User: The target is a bacterial DUF1499 domain-containing protein.

Target sequence: MKPFILLVIILFNGCTGTKPMNIGIKEGKLTQCPKTPNCVCSEYDQNDAEHYIQPIVYSSELETARVKLKSIIESLERTKIIKEESDYIYSEFTSKIMRFVDDVEFRFDDSNKQIHIRSASRIGRKDFGVNRKRIENIRSLFLK

Starting minibinder: QDDDDDDSEEEVIKLGFNRAMYNIAEAYKEIQEASGEEREAKMKELMQLITLLPEAVMKVLKNQ

A model of the two together, with the target as the first chain:
């Protein structure tokens, strides 16, 4: 195996590491964003404009809202649903050219008719608004 | 679609490239200030970020 191919393989294995440990619901909520600005969350401090994003509102039954959201996610390019429960969806989004993977979680709070969201990049520090734009696009599709 | 900033292939490529290059540069700077296990963790992250740049090359090699 040529030295360049071995080096690239080593770097590639670094990108295929373990799944983030902060995925999932803990004590009824999504995990808070880290300090880096490549994360948005609706369960985060509303006064933190860098990380806060509004939840998606719905008016239907929970199952109807979940199926609608699932359909929207499946209609988007380079997405993969990783886990689905009655009130929770976890998906991976991969950017087209540079292959950044963002983890996107949705927690349905049916008593308040809100879908809480966390959208976060696995690596790096700054996402240039990619996570926020993704969620606003999904919100727009959901509210149509 | 809810807007049309995704209509330009050039703008999508530019955003992705700028995102990658910025994060590589910042990771490199942080390595200069780090030592021990912190430095090793930052080196690993830099390697992961750099892998994003040659992904297209790896796809070409795999398709040979």
């Amino acid at each position: 195996m040529k030295p360049f191919i071995l080096l690239v393989i080593i770097l590639f294995n670094g990108c295929t590491g373990t799944k983030p440990m902060n995925i999932g619901i803990k004590e009824g909520k999504l995990t808070q964003c880290p300090k880096t600005p490549n994360c948005v969350c609706s369960e985060y401090d509303q006064n933190d404009a860098e990380h806060y994003i509004q939840p998606i509102v719905y008016s239907s039954e929970l199952e109807t809202a979940r199926v609608k959201l699932k359909s929207i996610i499946e209609s988007l390019e380079r997405t993969k649903i990783i886990k689905e429960e009655s009130d929770y969806i976890y998906s991976e989004f991969t950017s087209k050219i540079m292959r950044f993977v963002d983890d996107v979680e949705f927690r349905f709070d049916d008593s308040n008719k809100q879908i809480h969201i966390r959208s976060a990049s696995r690596i790096g520090r700054k996402d240039f608004g990619v996570n926020r734009k993704r969620i606003e696009n999904i919100r727009s599709l959901f509210l149509k | 679609q809810d807007d049309d900033d995704d209509d330009s292939e050039e703008e999508v490529i530019k955003l992705g490239f700028n995102r990658a290059m910025y994060n590589i540069a910042e990771a490199y700077k942080e390595i200069q200030e780090a030592s021990g296990e912190e430095r090793e963790a930052k080196m690993k992250e830099l390697m992961q970020l750099i892998t994003l740049l040659p992904e297209a090359v790896m796809k070409v090699l795999k398709n040979q």

Advisor: The structures and binding outcomes here are all predictions, with no measured affinities behind them.

User: What does V12Q do in the binder's first helix?

Advisor: It is predicted to leave binding about the same. Val12 has no steady target contact, and glutamine only grazes the target's Lys96 and Ile97. Binder Gln48 and Thr51 lose their packing on target Cys15 and Phe12, at no apparent cost. The starting design remains the baseline.

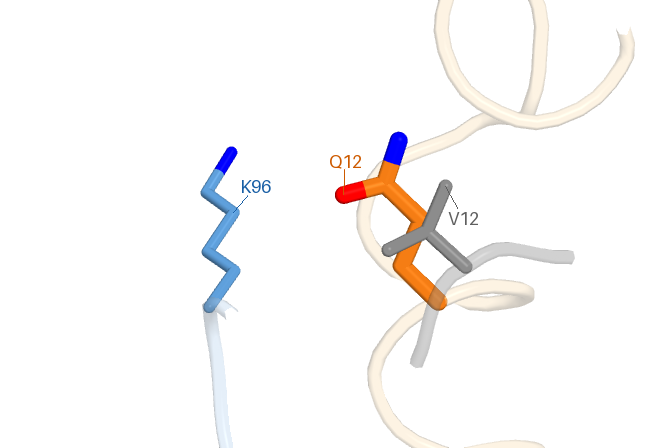
V12Q beside target Lys96, with the old side chain gray, the new one orange and target residues blue. The close-ups each come from a single predicted structure, whose polar contacts are dashed; some don't hold up in repeat predictions, and the text doesn't count them.

User: What about Q48A, in the second helix?

Advisor: Predicted binding hardly changes, so the baseline stays. Gln48 rests against the target's Cys15, while the shorter alanine only brushes Cys15 and Ile123. That packing seems dispensable.

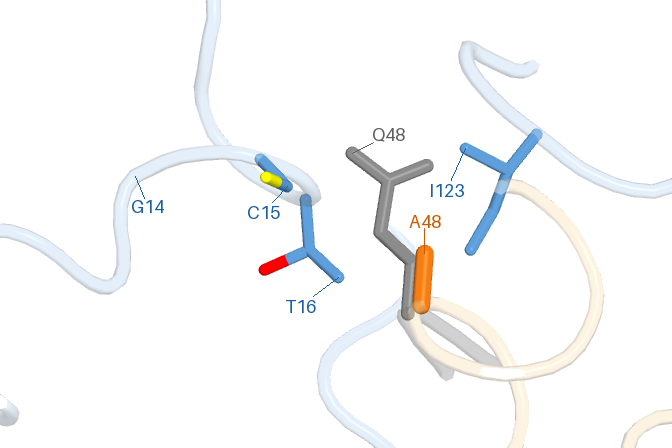
Q48A with target Gly14, Cys15, Thr16 and Ile123.

User: How does L52E+M58W fare?

Advisor: The pair is predicted to impair binding and is dropped. In the second helix, Leu52 lies against the target's Met98, Arg99 and Phe100, whereas Met58 has no steady contact. The mutant cannot be placed reliably on the target. A charge on that largely nonpolar patch is a plausible cause, but this trial cannot separate the mutations.

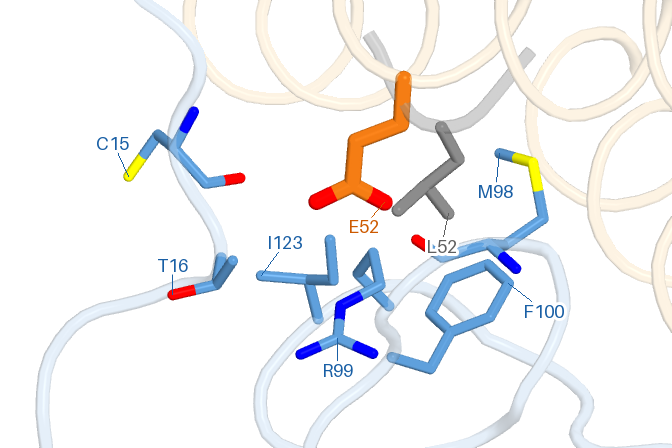
L52E with target Met98, Arg99, Phe100 and Ile123.

User: And D6G, in the N-terminal loop?

Advisor: No real change in binding is predicted, and it is not kept. Asp6 only skims the target's Lys133, so there is little to lose when glycine gives up that contact.

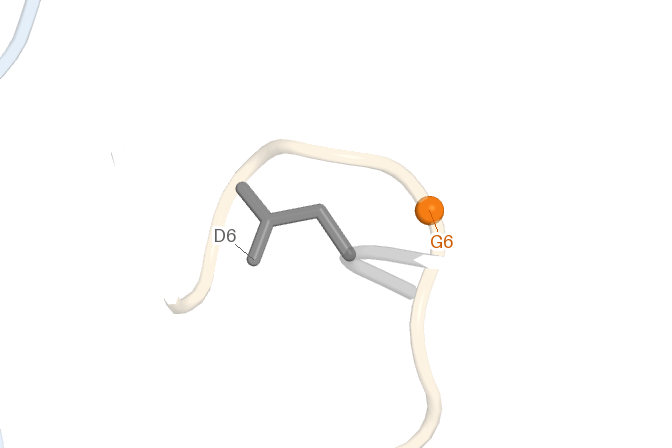
D6G, with no target residue close enough to be drawn.

User: What happens with F17Y+K59T?

Advisor: Modelled binding stays level, as does the baseline. In the first helix, tyrosine covers the target's Met98 as Phe17 does, so the added hydroxyl appears tolerated. At position 59, in the second helix, neither side chain holds a steady contact.

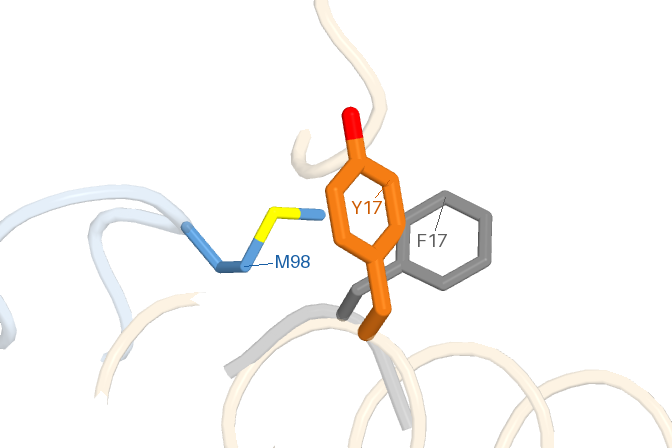
F17Y beside target Met98.

User: What does R19L do?

Advisor: This mutation is predicted to impair binding and is discarded. From the first helix, Arg19 packs against the target's Phe100, Asp127 and Phe128, forms a salt bridge with Asp102 and hydrogen-bonds to Ser121. With leucine, no dependable binding arrangement emerges, probably because it lacks the reach and charged tip for those polar bonds.

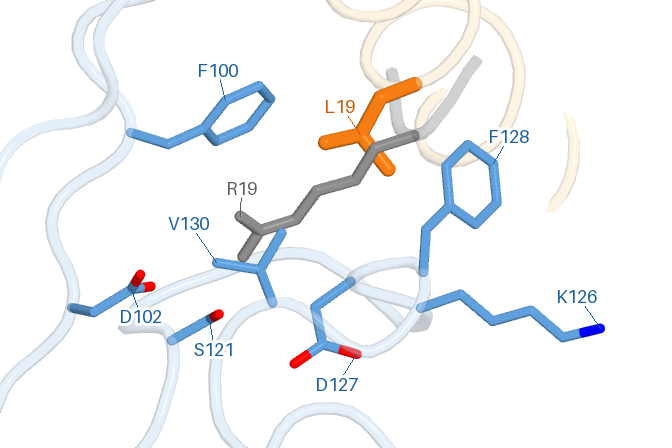
R19L with target Phe100, Asp102, Ser121, Asp127 and Phe128.

User: Does D3E make a difference?

Advisor: Essentially none is predicted, so Asp3 stays. This loop position makes no lasting target contact with either acid.

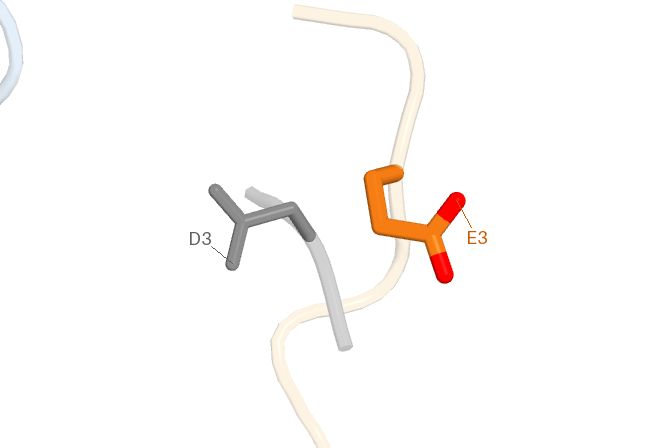
D3E, with the old binder laid onto the new pose and no target residue near enough to draw.

User: How about P54Q, in the second helix?

Advisor: P54Q is predicted to improve binding and joins the baseline. Neither side chain steadily touches the target, so direct contacts do not explain the gain. The binder shifts position, and its Gln48 leaves the target's Cys15. Proline lacks the backbone NH that helices use for hydrogen bonding, so glutamine may let the helix settle differently.

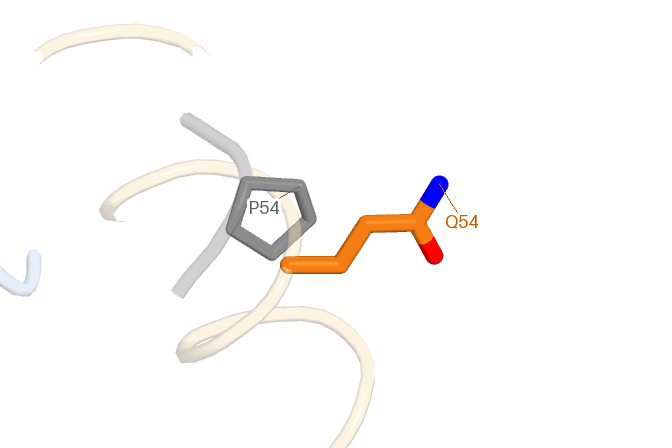
P54Q, with no target residue within drawing range.

User: What comes of A27V?

Advisor: Valine here is predicted to improve binding, and it is carried forward. Like alanine, it only brushes the target's Arg125 from the first helix. Elsewhere, binder Glu45 gains packing on target Ile123, while binder Thr51 leaves target Cys15. The bulkier side chain may act indirectly, by adjusting how the helices sit.

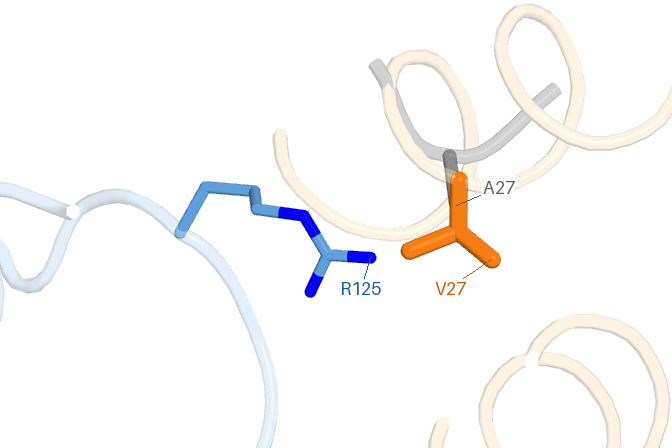
A27V beside target Arg125.

User: And R19Y?

Advisor: It is predicted to impair binding severely, so Arg19 stays. Tyrosine still lies against the target's Phe100, Asp127 and Phe128, but the salt bridge to Asp102 and hydrogen bond to Ser121 disappear. The binder shifts, and its Ala20 comes off target Phe100. Together with R19L, this suggests that packing cannot replace arginine's polar bonds.

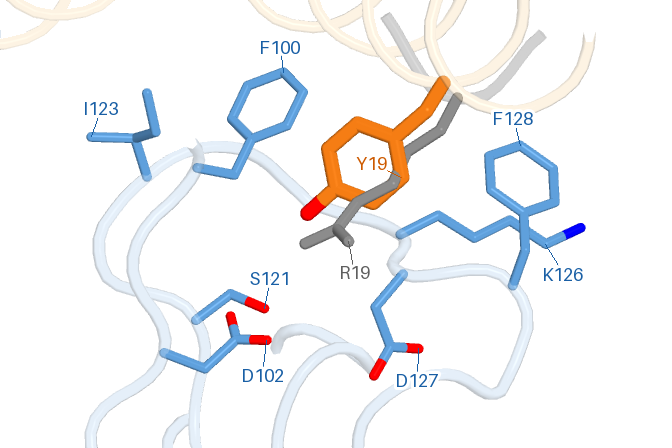
R19Y with target Phe100, Asp102, Ser121, Asp127 and Phe128.

User: What is the effect of E26V?

Advisor: Predicted binding holds steady, and the mutation is not adopted. Both side chains only graze the target's Arg125 from the first helix, so Glu26's charge seems to add little. New packing between binder Gln48 and target Gly14 brings no evident benefit.

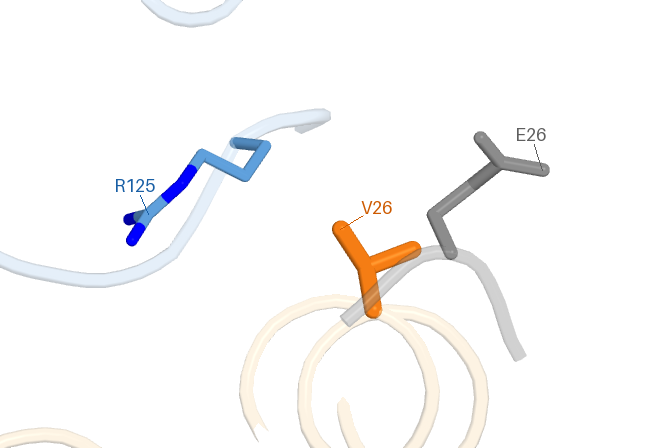
E26V beside target Arg125.

User: What does N18K+K59E do?

Advisor: Together they are predicted to improve binding, and both enter the baseline. In the first helix, Asn18 scarcely reaches the target's Phe128, while lysine's longer chain packs against it. Lys59 by now sits near the target's positively charged Arg99; glutamate removes that likely repulsion and lightly touches Ile97. Binder Glu9 also gains packing and a salt bridge with target Lys96, and binder Thr51 returns to target Cys15. Either mutation, or both, could be responsible.

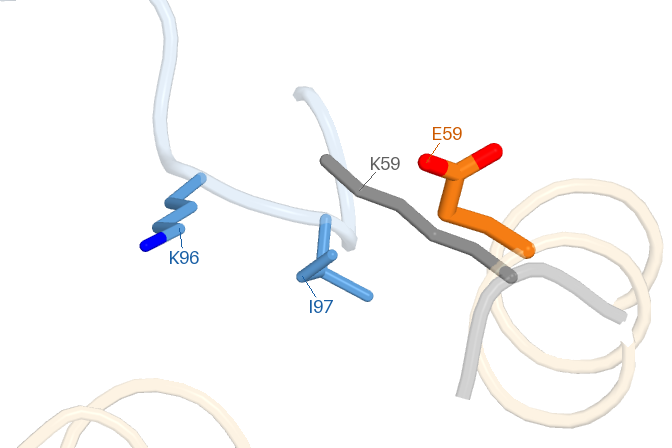
K59E with target Lys96 and Ile97.

User: How does L52K+L53A turn out?

Advisor: The combination is predicted to impair binding greatly and is set aside. Lys52 keeps leucine's packing on the target's Arg99 and Phe100, adding contact with Ile123 and a hydrogen bond to the Arg99 backbone. Next door, Leu53 packs against target Met98, which alanine hardly reaches. Binder Glu9 and Glu30 also lose packing on target Lys96 and Arg125. A charge on the nonpolar patch, the lost leucine bulk, or both may outweigh the new contacts.

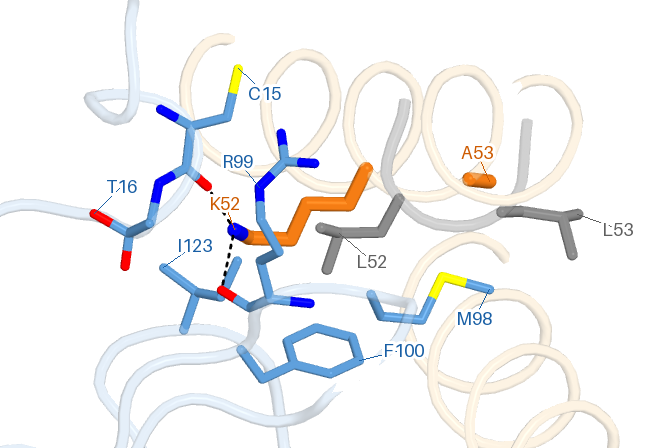
L52K+L53A with target Met98, Arg99, Phe100 and Ile123.

User: What about D4E+D5L?

Advisor: Binding is predicted to be much as before, and neither is kept. These loop positions have no steady target contact in the baseline or the mutant.

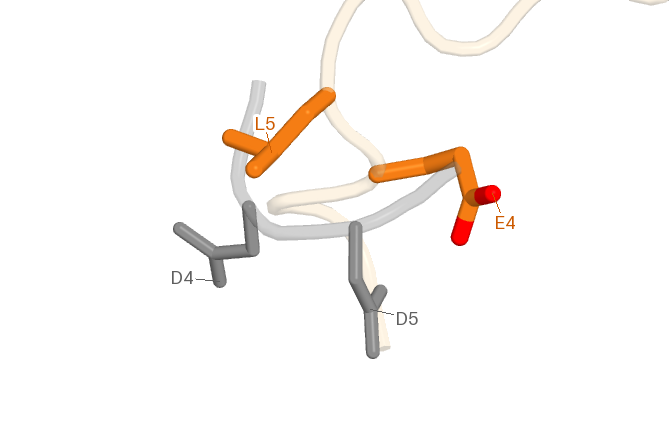
D4E+D5L, with the old binder laid onto the new pose and no target residue close enough to draw.

User: And D4E alone?

Advisor: Again the prediction is essentially unchanged, and the baseline stands. Glu4 finds no lasting partner on the target, and comparison with the previous trial suggests that D5L also matters little.

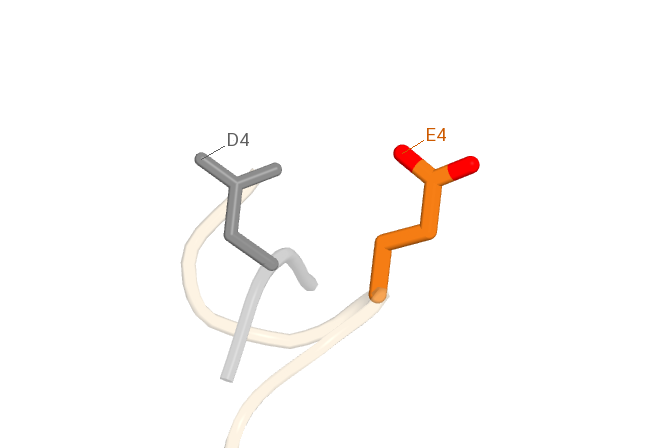
D4E, with the old binder laid onto the new pose and no target residue nearby to draw.

User: What does L52D do?

Advisor: On its own, it is predicted to impair binding sharply, so Leu52 remains. Leucine packs against the target's Arg99 and Phe100, whereas the aspartate variant has no trustworthy placement. Despite the arginine nearby, the site seems to need nonpolar bulk, which also fits the trials containing L52E and L52K.

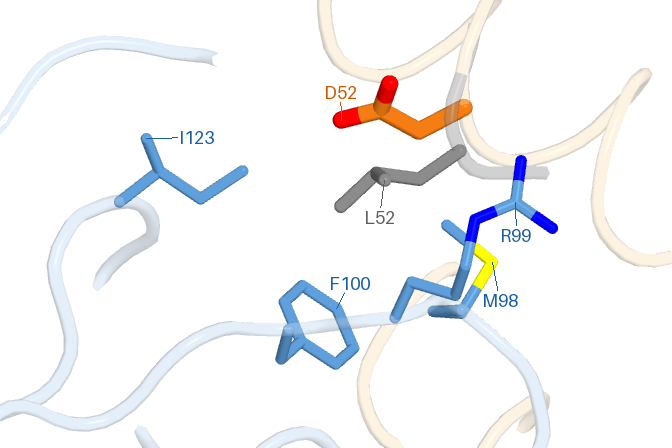
L52D with target Met98, Arg99, Phe100 and Ile123.

User: How does N23V+L52F compare?

Advisor: This pair is predicted to impair binding heavily and is not retained. In the first helix, Asn23 packs against the target's Gly124 and hydrogen-bonds to the backbone of Arg125 and Lys126. Valine's side chain cannot make those bonds and contacts Phe100 and Ile123 instead. Phe52 trades the target's Arg99 and Phe100 for Ile10, Gly14 and Met98. Binder Glu45 also loses its hold on target Ile123 and Gly124, while binder Gln48 and Glu55 meet target Ile10 and Leu11. Lost hydrogen bonds or an ill-fitting ring could each explain the result.

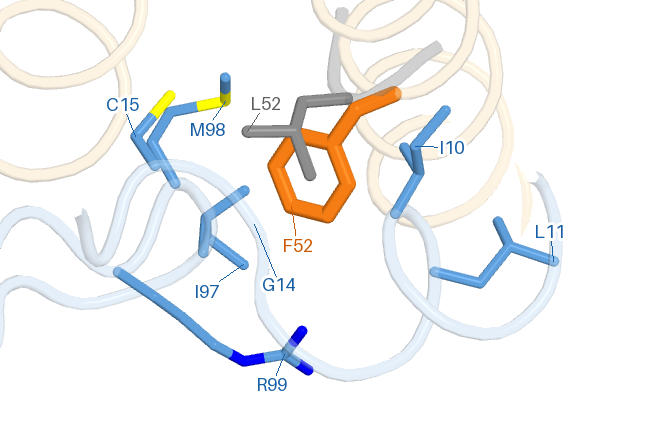
L52F with target Ile10, Gly14, Met98 and Arg99, the old binder laid onto the new pose.

User: What happens with L15G+E45P?

Advisor: These mutations are predicted to impair binding by a wide margin, leaving the baseline in place. In the first helix, Leu15 packs against the target's Phe128 and Val130. In the second, Glu45 packs against target Ile123, hydrogen-bonds to the Gly124 backbone and forms a salt bridge with Arg125. Neither replacement keeps a steady contact, and binder Glu9 loses its salt bridge to target Lys96. Glycine and proline can also destabilize helices, so the cause cannot be assigned to either one.

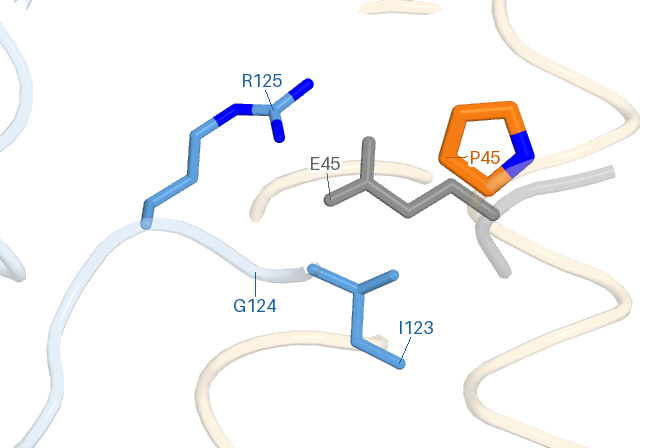
E45P with target Ile123, Gly124 and Arg125.

User: Which design is best overall, and what does this target want?

Advisor: The best design carries N18K+A27V+P54Q+K59E. It is predicted to improve binding greatly over the start, with a confidently modelled interface.

Final sequence: QDDDDDDSEEEVIKLGFKRAMYNIAEVYKEIQEASGEEREAKMKELMQLITLLQEAVMEVLKNQ

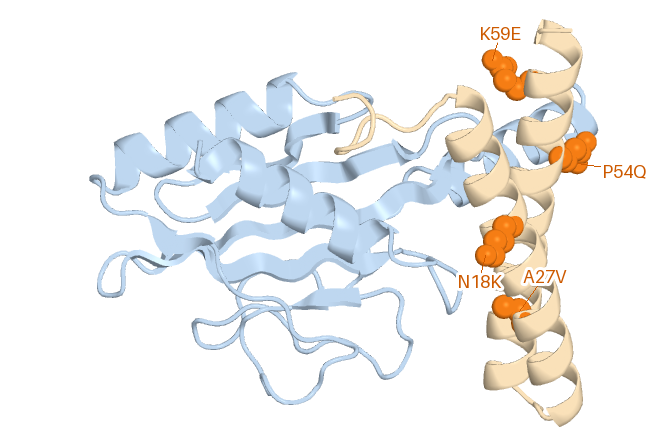
The whole final complex, with the target pale blue, the binder pale orange and side chains that differ from the start as orange spheres.

The predictions most clearly favor two binder residues: Arg19, whose charged tip reaches target Asp102 and Ser121, and Leu52, an aliphatic side chain against target Arg99 and Phe100.

Around them, the model places nonpolar binder residues Ile13, Phe17, Ala20, Leu49, Leu53 and Ala56 over the target's Ile97, Met98, Phe100 and Ile123. Binder Leu15, Lys18 and Tyr22 cover target Phe128. Along the target's Gly124 to Lys126 loop, binder Asn23 and Glu45 supply hydrogen bonds to the backbone. Binder Glu30 and Glu45 pair with target Arg125, and binder Glu9 with target Lys96. These supporting roles rest on modelled contacts or paired mutations, so they are less certain.

Away from the core, the predictions favor Val27, glutamine over proline at 54, and Lys18 together with Glu59. The substitutions tried at binder positions 3 to 6, 12, 26 and 48 matter little. The predictions argue against losing arginine at 19, putting a charge at 52, or replacing helical contact residues with glycine and proline.